Substitutions in an antibody Fv against antitoxin HicB

The target is antitoxin HicB from Rothia.

Target sequence: MSIPREKLYTYRVEWSEEDQEFVGTVAEFPSLSCLADSSLDALSGIQQVVLQAIDILEEEGKPVPEP

Starting Fv, with heavy and light chains each numbered sequentially: VH: QVQLVQSGAEVKKPGASVKVSCKAFGYTFTSAKIHWVRQAPGQGLEWVGWIKPSSGYTKYAQKFQGRVTMTRDTSISTAYMELSRLRSDDTAVYYCARLPKRTNILALDVWGQGTMVTVSS VL: DIQMTQSPSSVSASVGDRVTIACRASQDISGYLNWYQQRPGKAPQLLIYAAEFLLSGVPSRFSGSGSGTDFTLTINSLQPEDFATYYCQQSYSSSLTFGGGTKLEIK

The predicted pose of the binder on its target:
């Protein structure tokens, strides 16, 4: 059984006092982030963002960062 | 359809205040921040501030600190921007726009139609 | 504040041309750069977010690139509806800032 690719990346969730949001980020995609009201939603959100980004990059024939 | 609908045009004298409303449709109002951006005639876009509708927390551009107040009424999905001590260089179209959450779109993805505020003696 | 500098301030082009618009940030903003189109008399509309991703419904002739401080918007094969003003905007800070705009005019 394989782990879905988007779950293999290095994620970070932090509270941002400036944004008043939890911020989900991913090391391999420095330009992507996701704001949410909870840590769990930020993590889930940024993983969905990464999945969408992979689909776009593959459709355009561009390289996808390795985890 | 996600939509932001703003109140109508205003004409004010210097020293007065104006309050512009922005009503949200088609999404959960508390799921996105509301930003306010203005544009003087023939000029570029200038950020005024944002409000987080769920908490009421606000952040204002330094230029407007002390003159702008942003509020909201979650029961009618409406955000407000009030600008006081108006002067002629506050003449502009004032836009509300949303910044969504739980998405990569860290951008103003839906804009209101704009509210013209004219300040003249 | 993060200052955003756009160039050129205006460009004159013909239908079918390729146009490139530049945007520079006063500090590293990673990829937190958005592009908006504003047609005369209309509110701005989001085109590109996170430097390179097209918003759903935006024609593929639009593309964005860049990271750090230098970003570009490219419009391939201009169409009549593309004559508008374009703005870049950083969302690295929650205090947003916009570039000064680039007016794209029909030659």
């Amino acid at each position: 059984m394989s782990i879905p690719r988007e779950k293999l990346y290095t994620y970070r969730v932090e509270w941002s006092e400036e944004d008043q949001e939890f911020v989900g980020t991913v090391a391999e995609f420095p330009s992507l982030s996701c704001l949410a009201d909870s840590s769990l939603d930020a993590l889930s959100g940024i993983q969905q963002v990464v999945l969408q980004a992979i689909d776009i990059l593959e459709e355009e024939g561009k390289p996808v960062p390795e985890p | 359809q996600v939509q932001l609908v703003q109140s109508g045009a205003e004409v004010k004298k210097p020293g007065a205040s104006v309050k512009v409303s922005c009503k949200a449709f088609g999404y959960t109002f508390t799921s996105a921040k509301i930003h306010w951006v203005r544009q003087a005639p023939g000029q570029g876009l200038e950020w005024v501030g944002w409000i987080k509708p769920s908490s009421g927390y606000t952040k204002y551009a330094q230029k407007f600190q002390g003159r702008v107040t942003m509020t909201r009424d979650t029961s009618i999905s409406t955000a407000y921007m009030e600008l006081s001590r108006l002067r002629s260089d506050d003449t502009a179209v004032y836009y509300c726009a949303r910044l969504p959450k739980r998405t990569n779109i860290l951008a103003l993805d839906v804009w209101g139609q704009g509210t013209m505020v004219t300040v003249s003696s | 504040d993060i200052q955003m500098t756009q160039s050129p301030s205006s460009v004159s082009a013909s239908v079918g041309d390729r146009v490139t618009i530049a945007c520079r940030a006063s500090q590293d903003i990673s990829g937190y750069l958005n592009w908006y189109q504003q047609r005369p008399g209309k509110a701005p509309q989001l085109l590109i977010y996170a430097a390179e991703f097209l918003l759903s419904g935006v024609p593929s002739r639009f593309s964005g690139s860049g990271s750090g401080t230098d970003f570009t918007l490219t419009i391939n094969s201009l169409q009549p509806e593309d004559f508008a003003t374009y703005y870049c905007q950083q969302s690295y800070s929650s205090s947003l800032t916009f570039g000064g705009g680039t007016k794209l005019e029909i030659k």

All structures and effects on binding described here are computed predictions, not measurements.

1. As a result of light Y32W, predicted affinity holds. In CDR-L1, light Y32 rests against target S31 and S33. Tryptophan keeps these contacts, reaches target T25 and forms a hydrogen bond to the backbone of target P30. The wider footprint brings no evident advantage, and the starting design remains the incumbent.

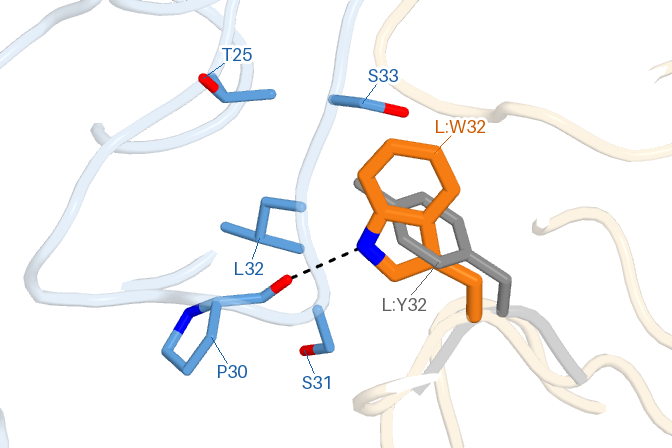
Light Y32W near target T25, P30, S31 and S33, with the old side chain in gray, the new one in orange and target residues in blue. Dashes in these pictures mark polar contacts in a single prediction; the discussion ignores those that don't recur across predictions.

2. Introduced into the incumbent, heavy Y57S and light Y32V produce no net change in predicted binding. In CDR-H2, serine gives up most of the tyrosine's contact with target Q20, while the light-chain valine keeps target S31 but loses S33. Neither ring appears essential, although a new salt bridge from heavy K33 to target D19 may compensate. The candidate is set aside.

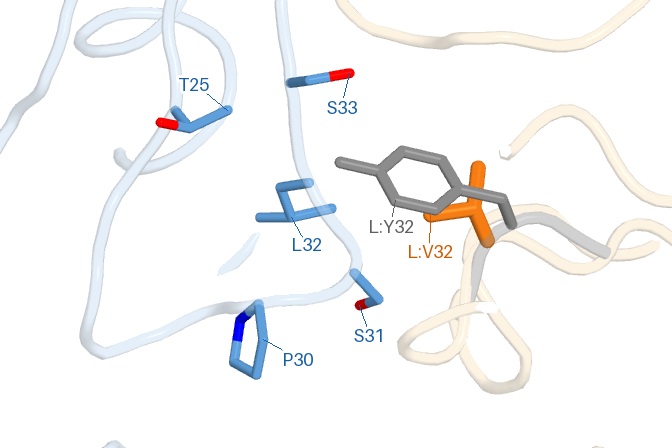
Light Y32V beside target T25 and P30 through S33.

3. For modelled binding, the pairing of heavy N104Y with light F53M is inconsequential. Heavy N104 in CDR-H3 lies against V49 on a target helix, and tyrosine extends that contact to target Q48 and Q52. In CDR-L2, light F53 covers target L32, A53 and I56, whereas methionine retains only I56. A gain and a loss may cancel, or both changes may matter little. The incumbent stays.

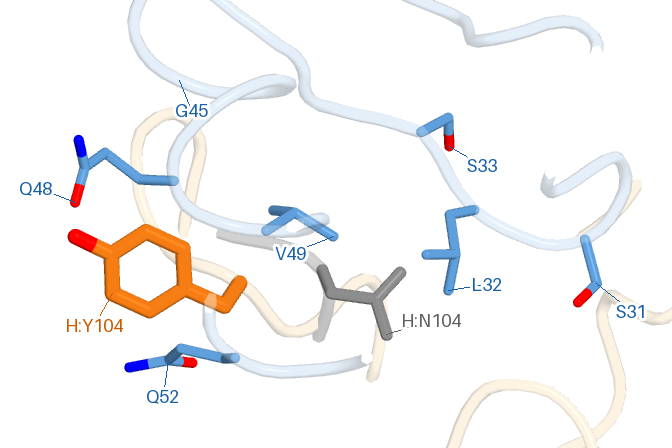
Heavy N104Y with target S31 through S33, G45, Q48, V49 and Q52.

4. Computed against the incumbent, heavy N104A comes out positive for binding. Alanine sits against target V49 just as asparagine does, so the contacts alone do not explain the gain. A methyl group may suit this hydrophobic neighbor better than an amide, which is costly to shield from water without a hydrogen-bond partner. This candidate becomes the incumbent.

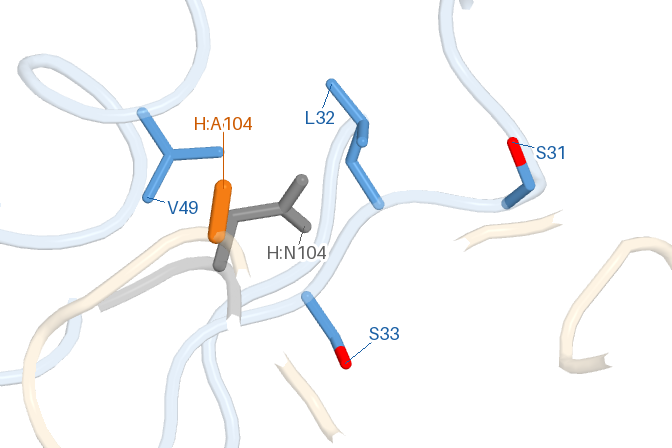
Heavy N104A with target V49 and S31 through S33.

5. Relative to the incumbent, heavy K52R is predicted to strongly disfavor complex formation. Heavy K52 in CDR-H2 donates a hydrogen bond to the backbone of target Q20 and forms salt bridges with target E21 and D37. With arginine, the complex cannot be placed reliably, leaving no new contacts to interpret. Because the charge is preserved, the larger guanidinium group may simply fit this site poorly. Lysine is retained.

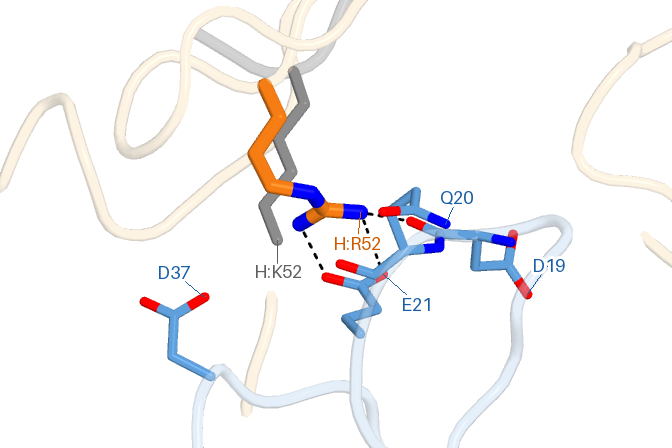
Heavy K52R with target D19, Q20, E21 and D37.

6. As a result of heavy L99F and light Y32K, predicted affinity increases. Heavy position 99 in CDR-H3 only grazes target L35 with either side chain. The light-chain lysine replaces the ring's packing against target S31 and S33 with hydrogen bonds to S33 and the backbone of target P30, while light S30 loses its own bond to P30. A flexible donor plausibly suits this oxygen-rich patch, but neither substitution can be credited alone. Both enter the incumbent.

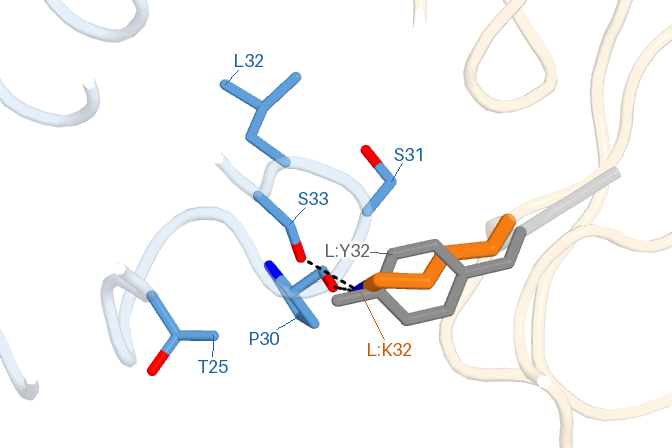
Light Y32K beside target T25 and P30 through S33.

7. Introduced into the incumbent, heavy Y57F leaves computed binding about where it is. Phenylalanine lies against target Q20 as tyrosine does, suggesting that the hydroxyl contributes little. Elsewhere, light S94 shifts its hydrogen bonding from target E18 to D19. The substitution is not carried forward.

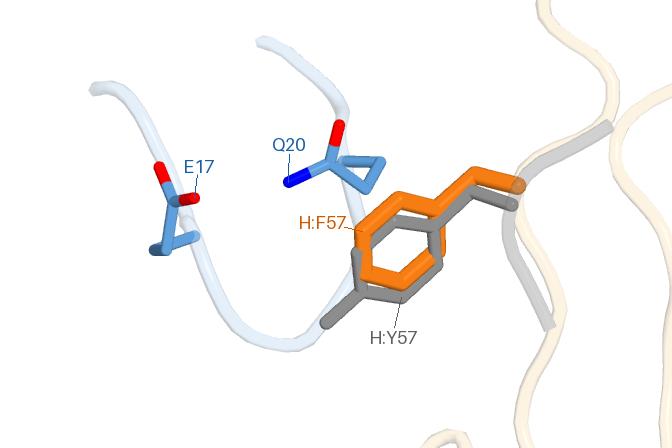
Heavy Y57F with target E17 and Q20.

8. For predicted binding, heavy K52L together with light F53E is very harmful. Leucine still touches target Q20 and E21 but cannot supply the lysine's hydrogen bond or salt bridges. Light F53 covers target A53, I56 and L57 in the incumbent, whereas glutamate hardly reaches I56. The candidate puts a hydrocarbon against an acidic patch and a charge against a hydrophobic one, and either mismatch could account for the loss. It is dropped.

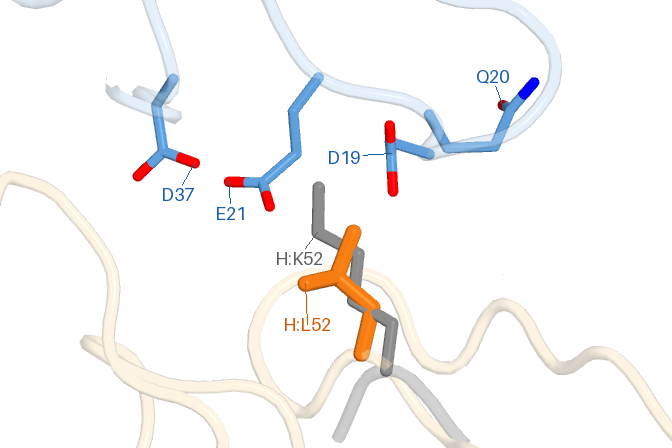
Heavy K52L with target D19, Q20, E21 and D37.

9. Computed against the incumbent, the combination of light S30A and light Y49L is strongly negative for binding. Light S30 in CDR-L1 shares a backbone-to-backbone hydrogen bond with target S31, which disappears with alanine. Light Y49, a framework residue, only brushes target I56, and leucine makes no consistent contact. Heavy L106 also comes away from target L35. The tyrosine may help support the binding loops, though this pair does not isolate its role. Neither substitution is kept.

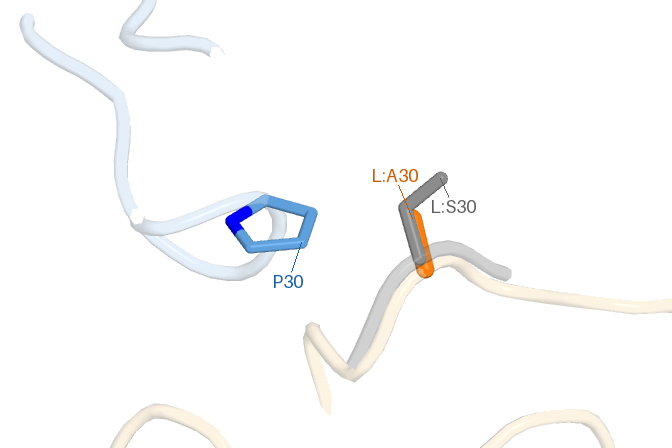
Light S30A beside target P30.

10. Relative to the incumbent, heavy K101N with light Y49L is expected to strongly disfavor complex formation. Heavy K101 in CDR-H3 pairs its charge with target E21 and D37 while lying along target L35. Asparagine touches target L35 and A36 but forfeits the salt bridges. Light L49 again has no stable contact with the target. Its presence in another large loss casts suspicion on it, although the missing charge is also a plausible cause. The incumbent stands.

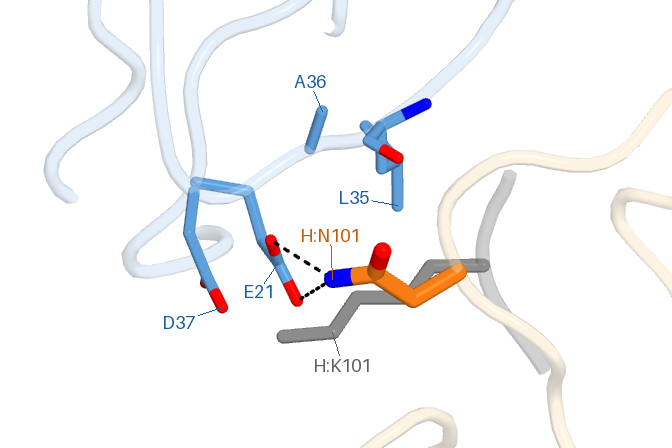
Heavy K101N with target E21, L35, A36 and D37.

11. As a result of heavy T103H and light S94H, predicted affinity decreases sharply. Heavy T103 in CDR-H3 has only marginal contacts, and histidine reaches target G45 and Q48. In CDR-L3, light S94 hydrogen bonds with target E18; histidine instead bonds through its backbone to target D19 and leans on D19 and L35. Neighboring light S93 also loses its bond to target E18. The added packing may be a poor trade for this polar network, and the candidate is dropped.

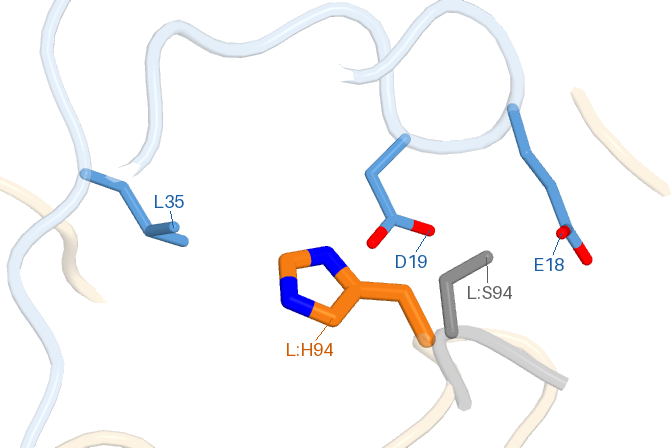
Light S94H with target E18, D19 and L35.

12. Introduced into the incumbent, heavy K101N and light K32N produce a loss in modelled binding. Heavy N101 again lacks the salt bridges to target E21 and D37. Light N32, shorter than lysine, loses the hydrogen bonds to target P30 and S33 and merely skims S31. Either lysine could be the one missed, and both are retained. The loss is smaller than in candidate 10, which is consistent with light Y49L doing harm of its own there.

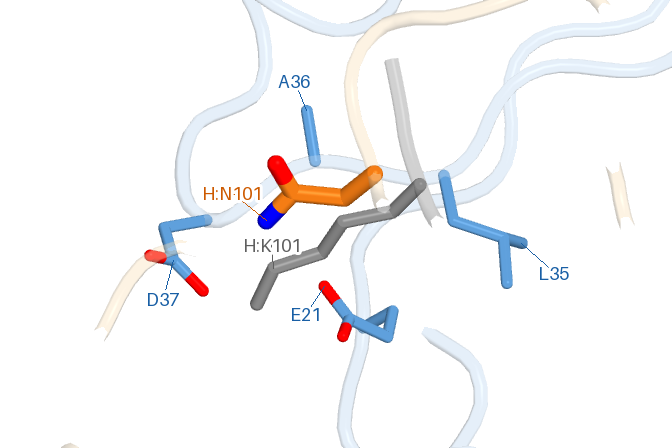
Heavy K101N beside target E21 and L35 through D37.

13. For predicted binding, light G31K is harmful. Glycine in CDR-L1 scarcely meets target S31, whereas lysine packs against it, and light S94 gains a hydrogen bond to target D19. These added contacts do not explain the loss. The loop may depend on glycine's small size or backbone freedom. The incumbent is unchanged.

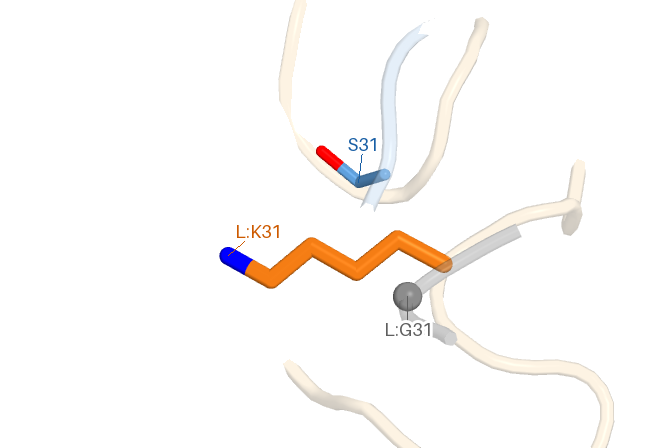
Light G31K beside target S31.

14. Computed against the incumbent, heavy K52H with light S30T is flat for binding. Histidine hydrogen bonds to target E21 in place of the lysine's salt bridges and its bond to target Q20. Threonine preserves the backbone bond to target S31 and adds packing and a hydrogen bond at target P30, which may offset a cost on the heavy chain. In this combination, at least, a salt bridge from heavy position 52 is dispensable. The candidate is not adopted.

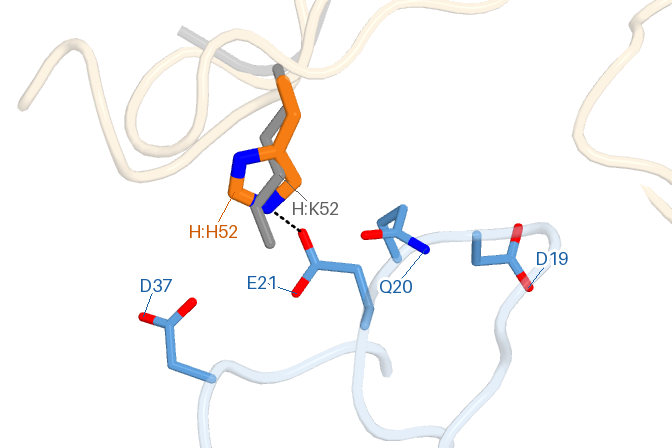
Heavy K52H with target D19, Q20, E21 and D37.

15. Relative to the incumbent, light S30K and light S94D are predicted to strongly disfavor complex formation. Lysine maintains the backbone bond to target S31. Aspartate, however, brings a negative charge close to target E18 and D19, and the hydrogen bonds from light positions 93 and 94 to E18 vanish. Heavy K33 also loses its salt bridge to target E21. Repulsion from the acidic loop is the likelier cause, though it is not isolated. Neither substitution is kept.

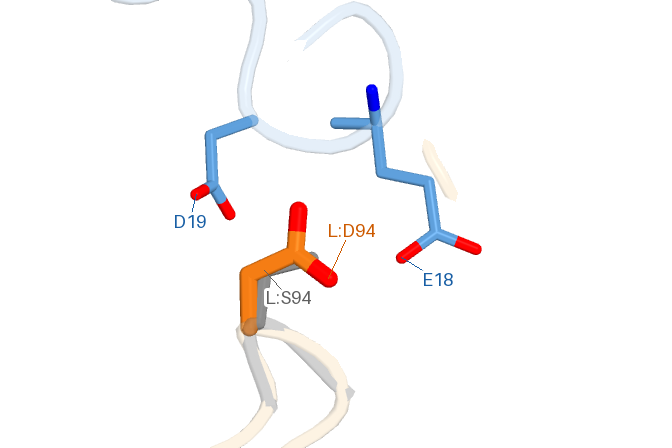
Light S94D with target E18 and D19.

16. As a result of heavy R102N and heavy L106R, both in CDR-H3, predicted affinity increases. Asparagine surrenders the salt bridge to target D41 but keeps the backbone pairing with L35 on a target strand. Heavy R106 exchanges the leucine's packing on target S33 and L35 for a salt bridge to target D19 and a hydrogen bond to S33. Heavy F99 now settles against target L35, while light K32 loses its bond to target S33 and heavy K33 its salt bridge to target E21. The positive charge may be better placed at heavy 106, though the effects cannot be separated. Both substitutions are carried forward.

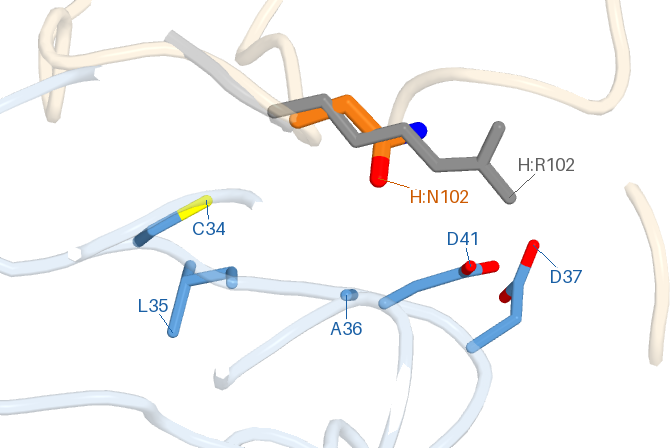
Heavy R102N with target C34 through D37 and D41.

Candidate 16 is the best design overall. It carries heavy L99F, R102N, N104A and L106R with light Y32K, is predicted to bind far better than the start, and has a confidently modelled interface.

Final Fv: VH: QVQLVQSGAEVKKPGASVKVSCKAFGYTFTSAKIHWVRQAPGQGLEWVGWIKPSSGYTKYAQKFQGRVTMTRDTSISTAYMELSRLRSDDTAVYYCARFPKNTAIRALDVWGQGTMVTVSS VL: DIQMTQSPSSVSASVGDRVTIACRASQDISGKLNWYQQRPGKAPQLLIYAAEFLLSGVPSRFSGSGSGTDFTLTINSLQPEDFATYYCQQSYSSSLTFGGGTKLEIK

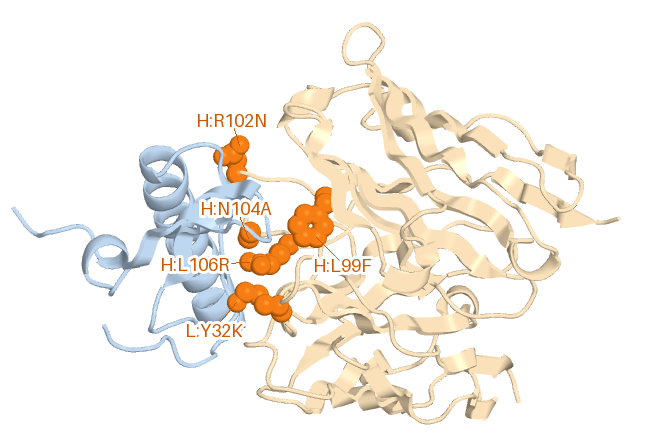
The whole final complex, with the target in pale blue, the binder in pale orange and the side chains that differ from the start as orange spheres.

The predictions favor a binder that meets the acidic target residues E18, D19, E21 and D37 with positive charges and hydrogen-bond donors. Heavy K52, K59, K101 and R106 supply the salt bridges, heavy K33 and the small, polar light S94 add hydrogen bonds, and heavy W50 and Y57 rest against target Q20. Shape seems to count alongside charge, since heavy 52 accepts histidine in one combination but does not accept arginine.

Along target P30 to L35, the favored arrangement has a long donor at light 32, backbone pairing from heavy 102 and hydrophobic contact from heavy F99. On the target helix, it has alanine at heavy 104 against V49 and a hydrophobic side chain at light 53 against A53 and I56.

The predictions argue for leaving light G31 in place. On the less direct evidence of paired substitutions, they also argue against acidic residues at light 53 or 94, histidine at light 94 or heavy 103, leucine at heavy 52 or light 49, and removing the charge at heavy 101. Added bulk and extra contacts do not by themselves improve predicted binding.